Designing a nanobody against a bacterial C40 family peptidase

The target is a bacterial protein annotated as a C40 family peptidase, or possibly one domain of it. Its sequence is: MTQTESAILAHARRCAPAESCGFVISTPEGEWYIPCVNISAEPEAYFRIAPEDWLRAEMQVEFVALVHSHPGGLAWLSEADRRLQIKSALSWWLVWRAEINKFLCVTP

The site combines a helix running from target Pro51 to Gln60, a second helix bearing Lys87 and Ser88, and nearby loops bearing Phe63 and Leu90.

The binder is a nanobody of 116 residues, which starts as: QLQLVESGGGLVQAGGSMRLSCAASGSSIGRYTGWHRQAPGKQRELVAAISFIGTMYDDSVKGRFTISRDNTKNTVYLQMNSLKVEDTAVYYCARKESPYGSDLYWGQGTQVTVSS

Modelled complex:
């Protein structure tokens, strides 16, 4: 288990039963996990990253993936998640039962 | 090749309004478009940004500036209201097309001058 994966799982544990969210980024020194605050009005069922947090990261970093957790949900992306994934053009990593499931961005 | 053209700058009295445009050539669908500004002797700073996820504004312009996008014209606008002398700067638009790269594409800039 990488340091990035350990940080992702630790963040998901701290946020449960709320969904955790954040980004994996790439730097010359390697991959890093950047935790974000879930600002959803229903954080146990949904996640929402503040647009300001996303846009500031967009300006400064090279993304690898978006990460969120399903502490009480399913091991796959919902239809709503998949629609947002396509728009984001990012791979998404999903934390489910202390596992990290990776869903690559499929482009047309 | 992506080219960004800013327009709409000029001279305006304090309290006035102005609308900047950033038009992209080609078939670019901007993932991120930001308006930045650089006043004389200062660092270039982000003013407002827009993408599919939403918008953000620097605190100094919140409530006065509005960023918007017209996808049919591949153009991003910055509506600037209640302008202050402190808003005087060269305004640049920038775009980022991919989450996996760090490169921003910049326009040449448009001067905004706010007189008292």
């Amino acid at each position: 288990m990488t340091q990035t994966e350990s940080a992702i799982l630790a963040h998901a544990r701290r946020c449960a039963p709320a969904e955790s969210c954040g980004f994996v980024i790439s730097t010359p020194e390697g991959e890093w996990y950047i935790p974000c605050v879930n600002i959803s009005a229903e954080p146990e069922a949904y996640f929402r990253i503040a647009p300001e947090d996303w846009l500031r990261a967009e300006m400064q970093v090279e993304f690898v993936a978006l990460v969120h957790s399903h502490p009480g949900g399913l091991a796959w992306l919902s239809e709503a998640d998949r629609r947002l994934q396509i728009k984001s053009a990012l791979s998404w990593w999903l934390v489910w039962r202390a596992e990290i499931n990776k869903f690559l961005c499929v482009t047309p | 090749q992506l080219q960004l053209v800013e327009s709409g700058g000029g001279l305006v009295q304090a309290g006035g309004s102005m609308r900047l445009s950033c038009a992209a050539s080609g078939s670019s669908i901007g993932r991120y478009t930001g308006w930045h500004r650089q006043a004389p002797g200062k660092q270039r700073e982000l003013v407002a940004a827009i993408s599919f996820i939403g918008t953000m504004y620097d605190d100094s312009v919140k409530g006065r500036f509005t960023i918007s996008r017209d996808n049919t014209k591949n153009t991003v606008y910055l509506q600037m209201n209640s302008l202050k002398v402190e808003d005087t700067a060269v305004y640049y638009c920038a775009r980022k097309e991919s989450p996996y790269g760090s490169d921003l594409y910049w326009g040449q800039g448009t001067q905004v001058t706010v007189s008292s």

All structures and all gains or losses in binding here are computed, not measured. Numbering is sequential along each chain and follows no antibody scheme. Residues belong to the binder unless assigned to the target. Each variant is built on, and compared with, the best design so far, called the current lead.

1. Imagine swapping isoleucine 50 to valine and phenylalanine 52 to asparagine, both in CDR2. How does affinity compare? Prediction: lower. Ile50 only grazes target Leu55, but Phe52 lies against target Trp54, Lys87 and Ser88. The variant cannot be placed reliably on the target. Losing the aromatic ring is a plausible cause, though the swaps are not tested separately.

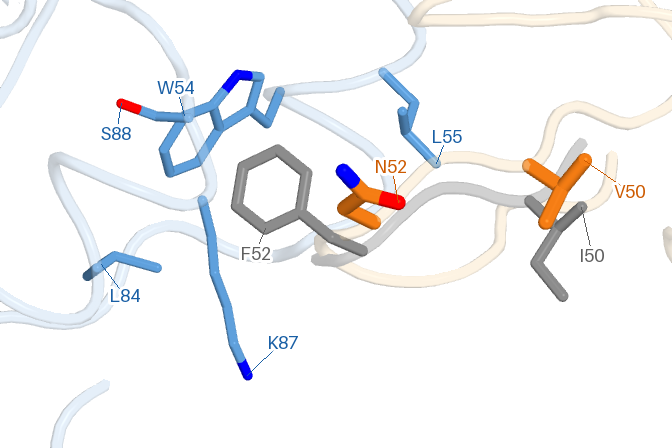
Isoleucine 50 to valine and phenylalanine 52 to asparagine, with old side chains gray, new ones orange, and target residues including Trp54, Leu55 and Lys87 blue. In every panel, a dashed line is a polar contact in that particular model; some don't hold up in repeat predictions, and the text doesn't count them.

2. What is the net effect of changing serine 51 to threonine in CDR2? Prediction: a large loss in binding. Ser51 merely brushes target Leu55, yet one added methyl group leaves no dependable model of the complex. So light a contact does not explain the loss.

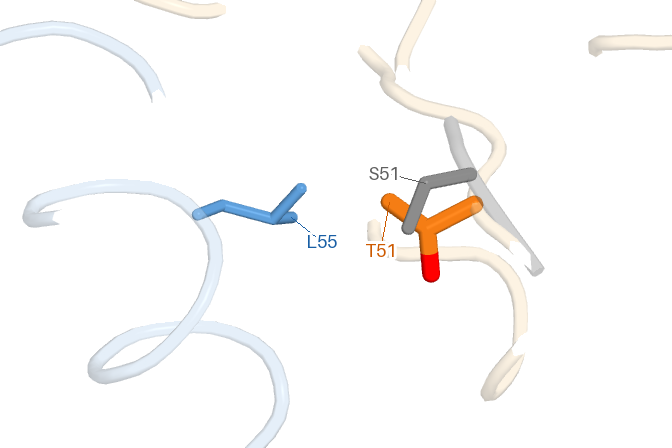
Serine 51 to threonine, beside target Leu55.

3. Is binding increased, decreased or unchanged by glycine 101 to threonine in CDR3? Prediction: increased, and this variant becomes the current lead. Either residue only skims target Val61 and Glu62, but Leu104 now rests against target Met59. Threonine allows less backbone freedom than glycine, so it may help by steadying the loop.

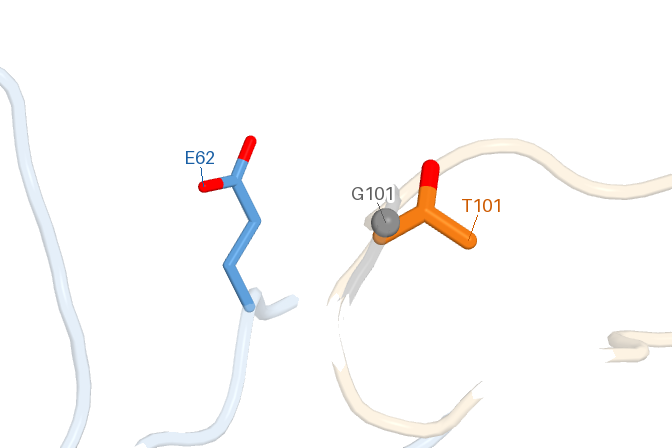
Glycine 101 to threonine, beside target Glu62.

4. What affinity change should we expect from isoleucine 53 to lysine with lysine 96 to tyrosine? Prediction: a large decrease. In the current lead, Ile53 nestles against target Pro51, Trp54 and Leu55, while Lys96 in CDR3 hydrogen-bonds to the target backbone at Glu58 and Val61. The variant's placement is uncertain. Putting charge on a hydrophobic patch could hurt, as could losing those bonds.

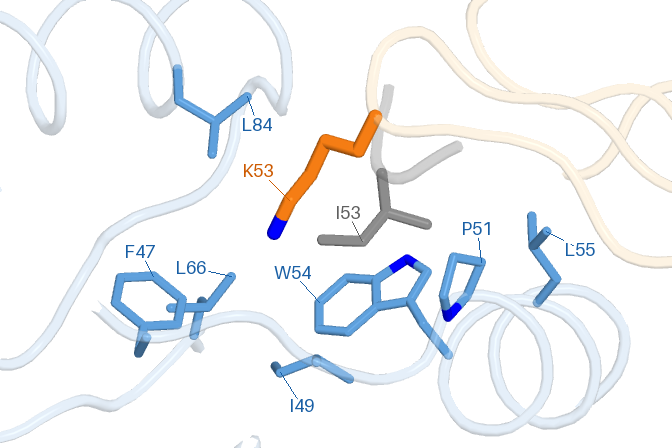
Isoleucine 53 to lysine, overlaid on the earlier design's pose near target Pro51, Trp54 and Leu55.

5. If the binder carries threonine 55 to tryptophan and lysine 96 to arginine, does binding get stronger? Prediction: no, it weakens. Trp55 in CDR2, like threonine, hardly meets target Pro51 and Leu55, and Arg96 keeps the bonds to the backbone of target Glu58 and Val61. These unchanged contacts leave the loss unexplained.

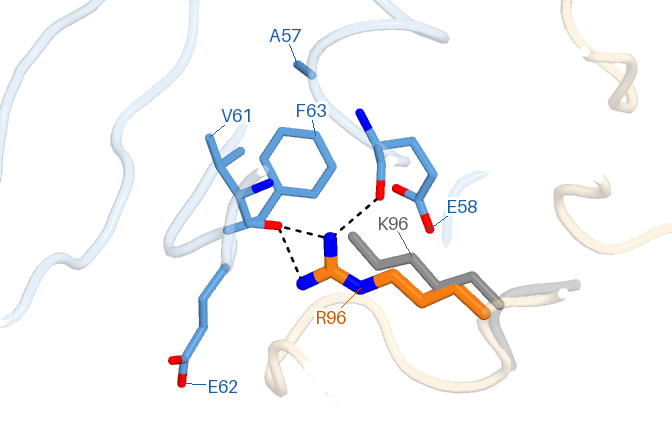
Lysine 96 to arginine, with target Glu58, Val61 and Phe63.

6. Picture the current lead with alanine 49 to valine and aspartate 58 to phenylalanine, both in CDR2. How does its affinity compare? Prediction: lower. Position 49 still touches target Leu55, and position 58 makes no lasting contact either way. However, Tyr32 loses target Leu55 and Leu104 loses target Met59, suggesting that added bulk shifts the fit along the helix.

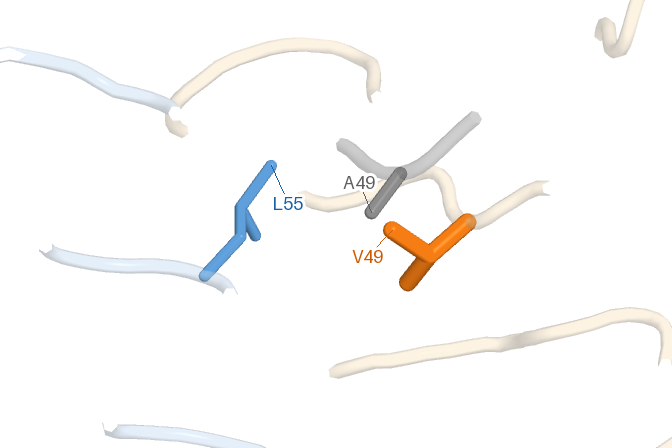
Alanine 49 to valine, beside target Leu55.

7. What is the net effect of serine 51 to tyrosine with methionine 56 to valine? Prediction: a loss in binding. In the current lead, Ser51 hydrogen-bonds to target Glu58. Tyr51 instead bonds to the backbone of target Pro51 and leans on that residue and target Trp54. The shorter Val56 keeps target Glu52 and Leu55 but misses Arg56. Tyr32 and Ile53 also lose helix contacts, so the losses may outweigh what tyrosine adds.

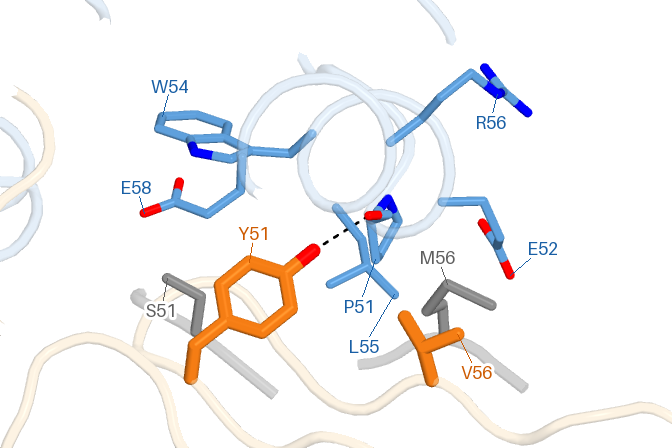
Serine 51 to tyrosine and methionine 56 to valine, with target Pro51, Trp54, Arg56 and Glu58.

8. Do serine 51 to glycine and threonine 55 to valine leave binding increased, decreased or unchanged? Prediction: decreased. Glycine gives up the hydrogen bond to target Glu58, Val55 stays at the fringe, and Ile53 parts from target Pro51. A looser CDR2 is one possible reading.

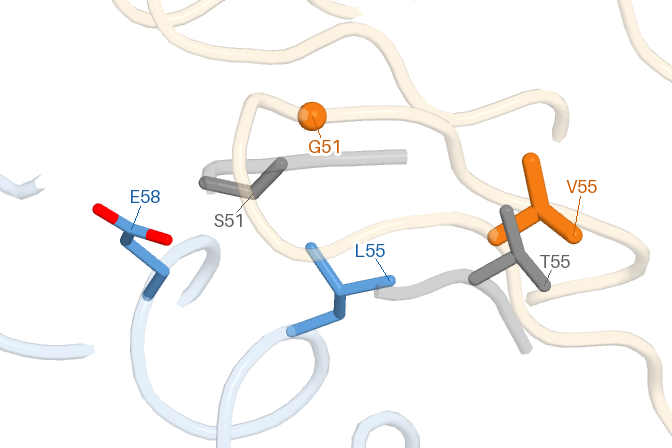
Serine 51 to glycine and threonine 55 to valine, with target Leu55 and Glu58.

9. What change in affinity is expected for lysine 96 to asparagine? Prediction: a large decrease. Lys96 lies along target Glu58 and bonds to the target backbone there and at Val61; with asparagine, no convincing complex emerges. This lone swap shows that the position matters, probably because asparagine lacks the reach and positive charge that suit those backbone oxygens.

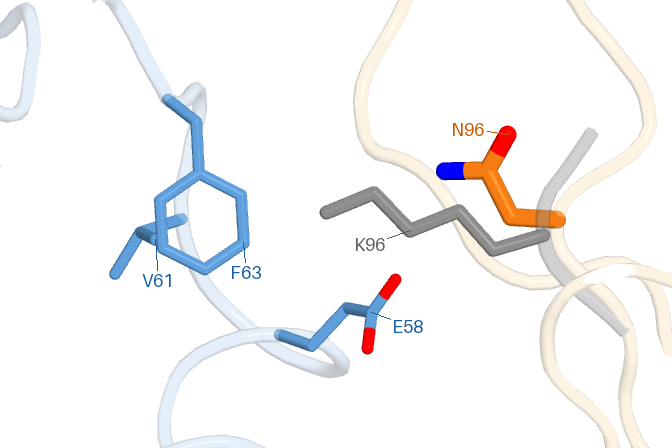
Lysine 96 to asparagine, overlaid on the earlier design's pose near target Glu58, Val61 and Phe63.

10. Would proline 99 to isoleucine and threonine 101 to serine strengthen binding? Prediction: no, they weaken it. Pro99 in CDR3 shares a backbone hydrogen bond with target Phe63 and sits against that residue and target Leu90. Ile99 touches target Ala89 instead, and Ser101 remains marginal. Tyr100 also loses its packing against target Phe63, Val64 and Leu90, which suggests a change in loop shape.

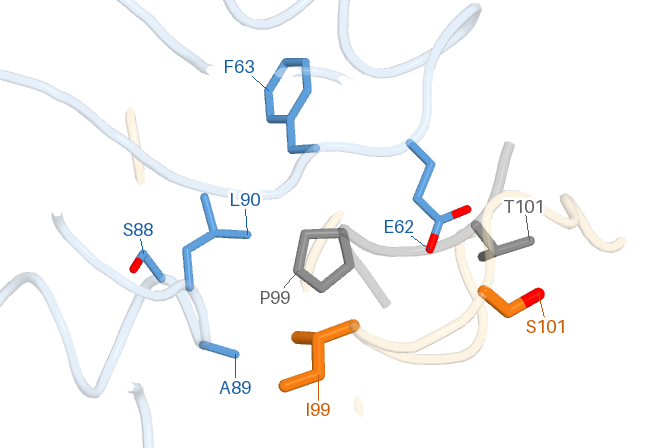
Proline 99 to isoleucine and threonine 101 to serine, with target Glu62, Phe63, Ala89 and Leu90.

11. Suppose the only swaps are alanine 49 to leucine and proline 99 to tryptophan. How does affinity compare? Prediction: far lower. Ala49 fits against target Leu55, and Pro99 against target Phe63 and Leu90. The variant has no trustworthy bound arrangement. Both replacements are bulkier, so crowding at either place could be responsible.

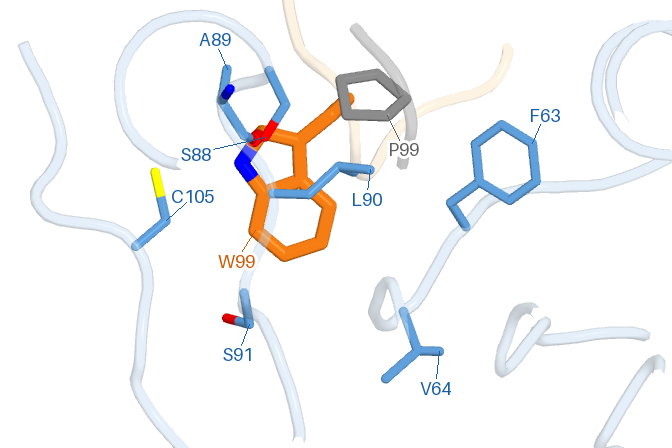
Proline 99 to tryptophan, with target Phe63, Ala89 and Leu90.

12. What is the net result of serine 51 to aspartate with tyrosine 100 to alanine? Prediction: a gain in binding, and both swaps carry forward. Asp51 trades serine's bond to target Glu58 for one to target Trp54 and presses against target Leu55, despite the like charge of target Glu58 nearby. Ala100 gives up tyrosine's packing and its bonds to the backbone of target Ala89 and Ser91. Asp51's new contacts may compensate, but neither swap is isolated.

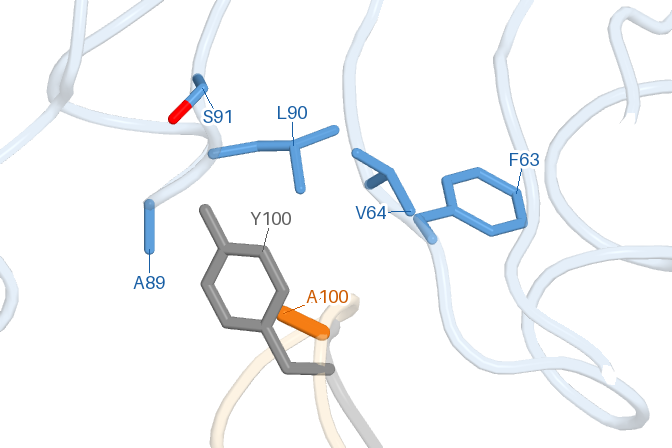
Tyrosine 100 to alanine, with target Phe63, Val64 and Leu90.

13. With aspartate 51 to leucine and isoleucine 53 to valine, is binding increased, decreased or unchanged? Prediction: greatly decreased. Leu51 touches target Pro51, Trp54 and Leu55 but cannot make aspartate's hydrogen bond. Val53 and Ala49 lose target Leu55, and Met56 loses target Arg56. New contacts elsewhere, including a salt bridge from Lys96 to target Glu58, apparently do not make up the difference.

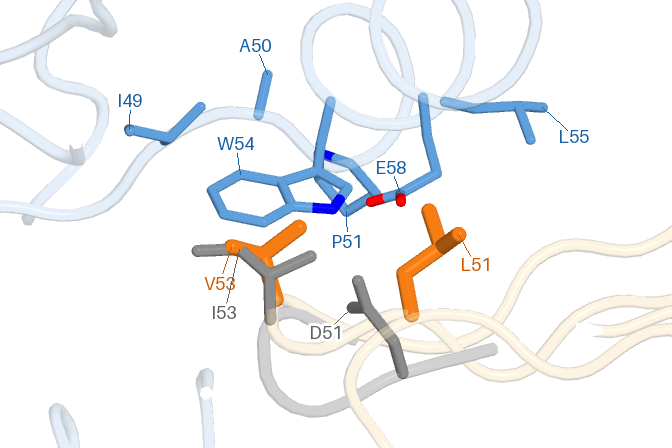
Aspartate 51 to leucine and isoleucine 53 to valine, with target Pro51, Trp54 and Leu55.

14. What should happen to affinity with aspartate 51 to serine and serine 98 to glycine? Prediction: a decrease. Ser51 lacks the bond to target Trp54 and only grazes target Leu55, while Gly98 drops a faint contact with target Ala89. This fits a useful role for Asp51, though a more flexible CDR3 could also contribute.

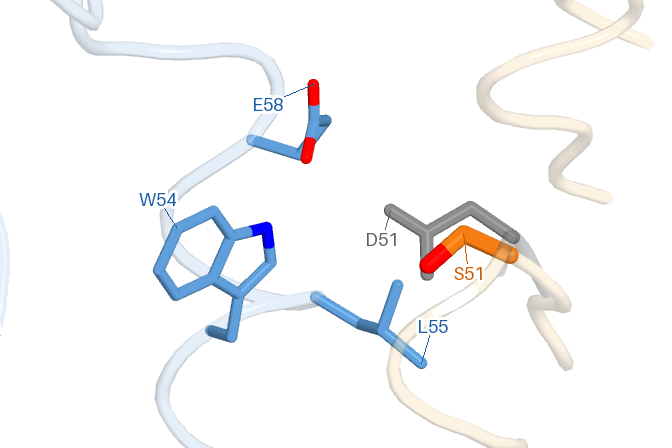
Aspartate 51 to serine, with target Trp54, Leu55 and Glu58.

15. Does binding get stronger with isoleucine 53 to valine and threonine 55 to valine? Prediction: no, it weakens. Val53 still meets target Pro51, Trp54 and Leu55, and Val55 stays peripheral, but Phe52 loses target Leu66. Valine may fill the space at position 53 less well, though the contacts offer little evidence.

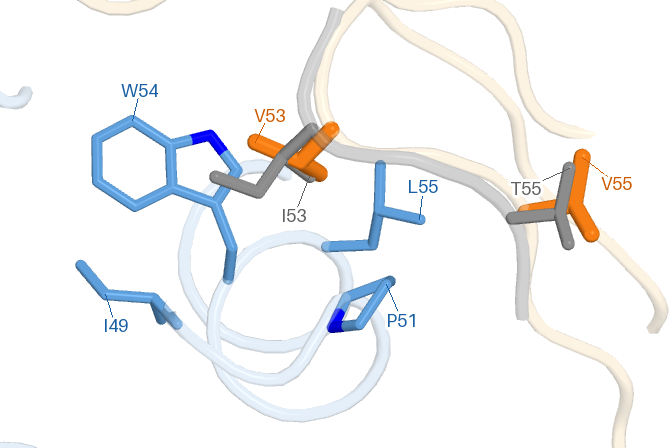
Isoleucine 53 to valine and threonine 55 to valine, with target Ile49, Pro51, Trp54 and Leu55.

16. Imagine glycine 30 to aspartate in CDR1, together with alanine 100 to tyrosine. How does affinity compare? Prediction: higher, making this the current lead. Asp30 settles against target Lys87, which glycine scarcely reaches, and their opposite charges may help. Tyr100 again covers target Phe63, Val64 and Leu90 and bonds to the backbone of target Ser91. His36 and Ser102 gain contacts, while Phe52 and Ile53 shed some. Either swap, or both, may account for the gain.

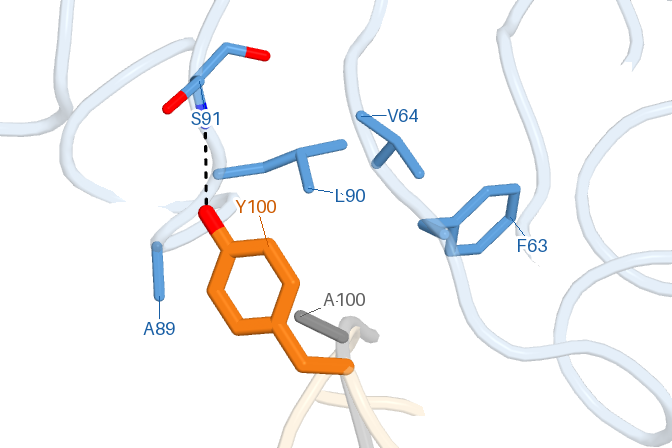
Alanine 100 to tyrosine, with target Phe63, Val64, Leu90 and Ser91.

17. What is the net effect of glycine 54 to isoleucine with proline 99 to isoleucine? Prediction: a large loss in binding. Gly54 in CDR2 just brushes target Pro51 and Leu55, while Pro99 engages target Phe63, Ala89 and Leu90. The variant's position on the target is unresolved. Glycine and proline both have unusual backbone preferences, so isoleucine may distort either loop.

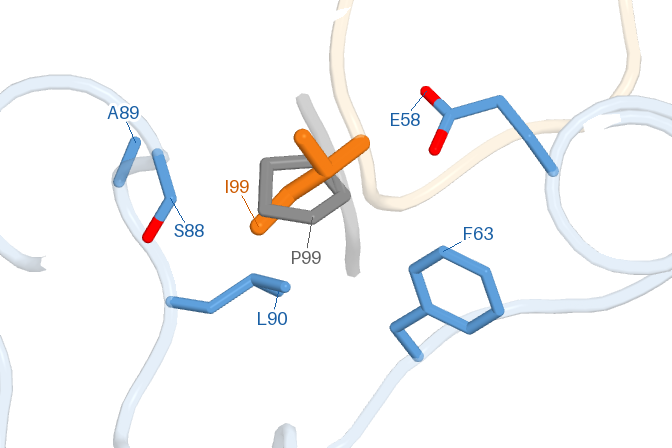
Proline 99 to isoleucine, with target Phe63, Ala89 and Leu90.

The best design overall is variant 16, which has a confidently modelled interface and is predicted to bind far better than the start. It carries glycine 30 to aspartate, serine 51 to aspartate and glycine 101 to threonine, and its sequence is: QLQLVESGGGLVQAGGSMRLSCAASGSSIDRYTGWHRQAPGKQRELVAAIDFIGTMYDDSVKGRFTISRDNTKNTVYLQMNSLKVEDTAVYYCARKESPYTSDLYWGQGTQVTVSS

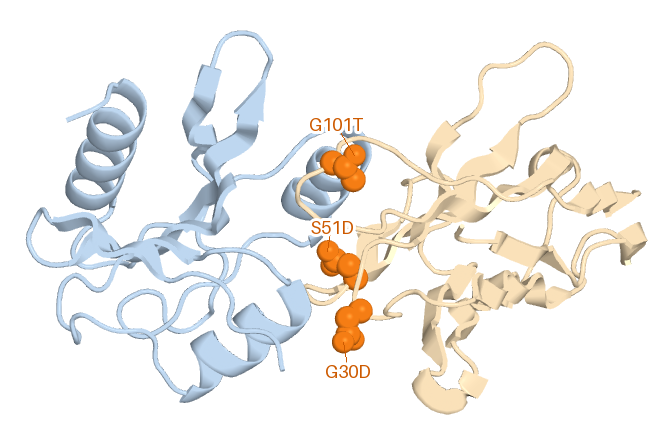
The final complex, with the target pale blue, the binder pale orange, and side chains that differ from the start as orange spheres.

So what does this target want from a binder? Along the target helix bearing Trp54 and Leu55, the predictions favor a small Ala49, an aromatic Phe52, and hydrophobic Ile53 and Met56, with Asp51 supplying a hydrogen bond. Tyr32, Leu104 and the framework residues His36 and Leu46 gather around target Met59, while Asp30 meets target Lys87. In CDR3, they favor Lys96 reaching to the target backbone, Pro99 and Tyr100 against target Phe63 and Leu90, and threonine over glycine at 101. Tyr100 appears negotiable, since one improved variant lacks it.

The predictions argue against threonine at 51 and asparagine at 96, each tested alone. With less certainty, because the swaps come in pairs, they also discourage other replacements for Lys96, replacing Pro99, enlarging positions 49, 54 or 55, placing bulky residues at 51, putting charge at 53, and trimming the hydrophobic side chains of CDR2.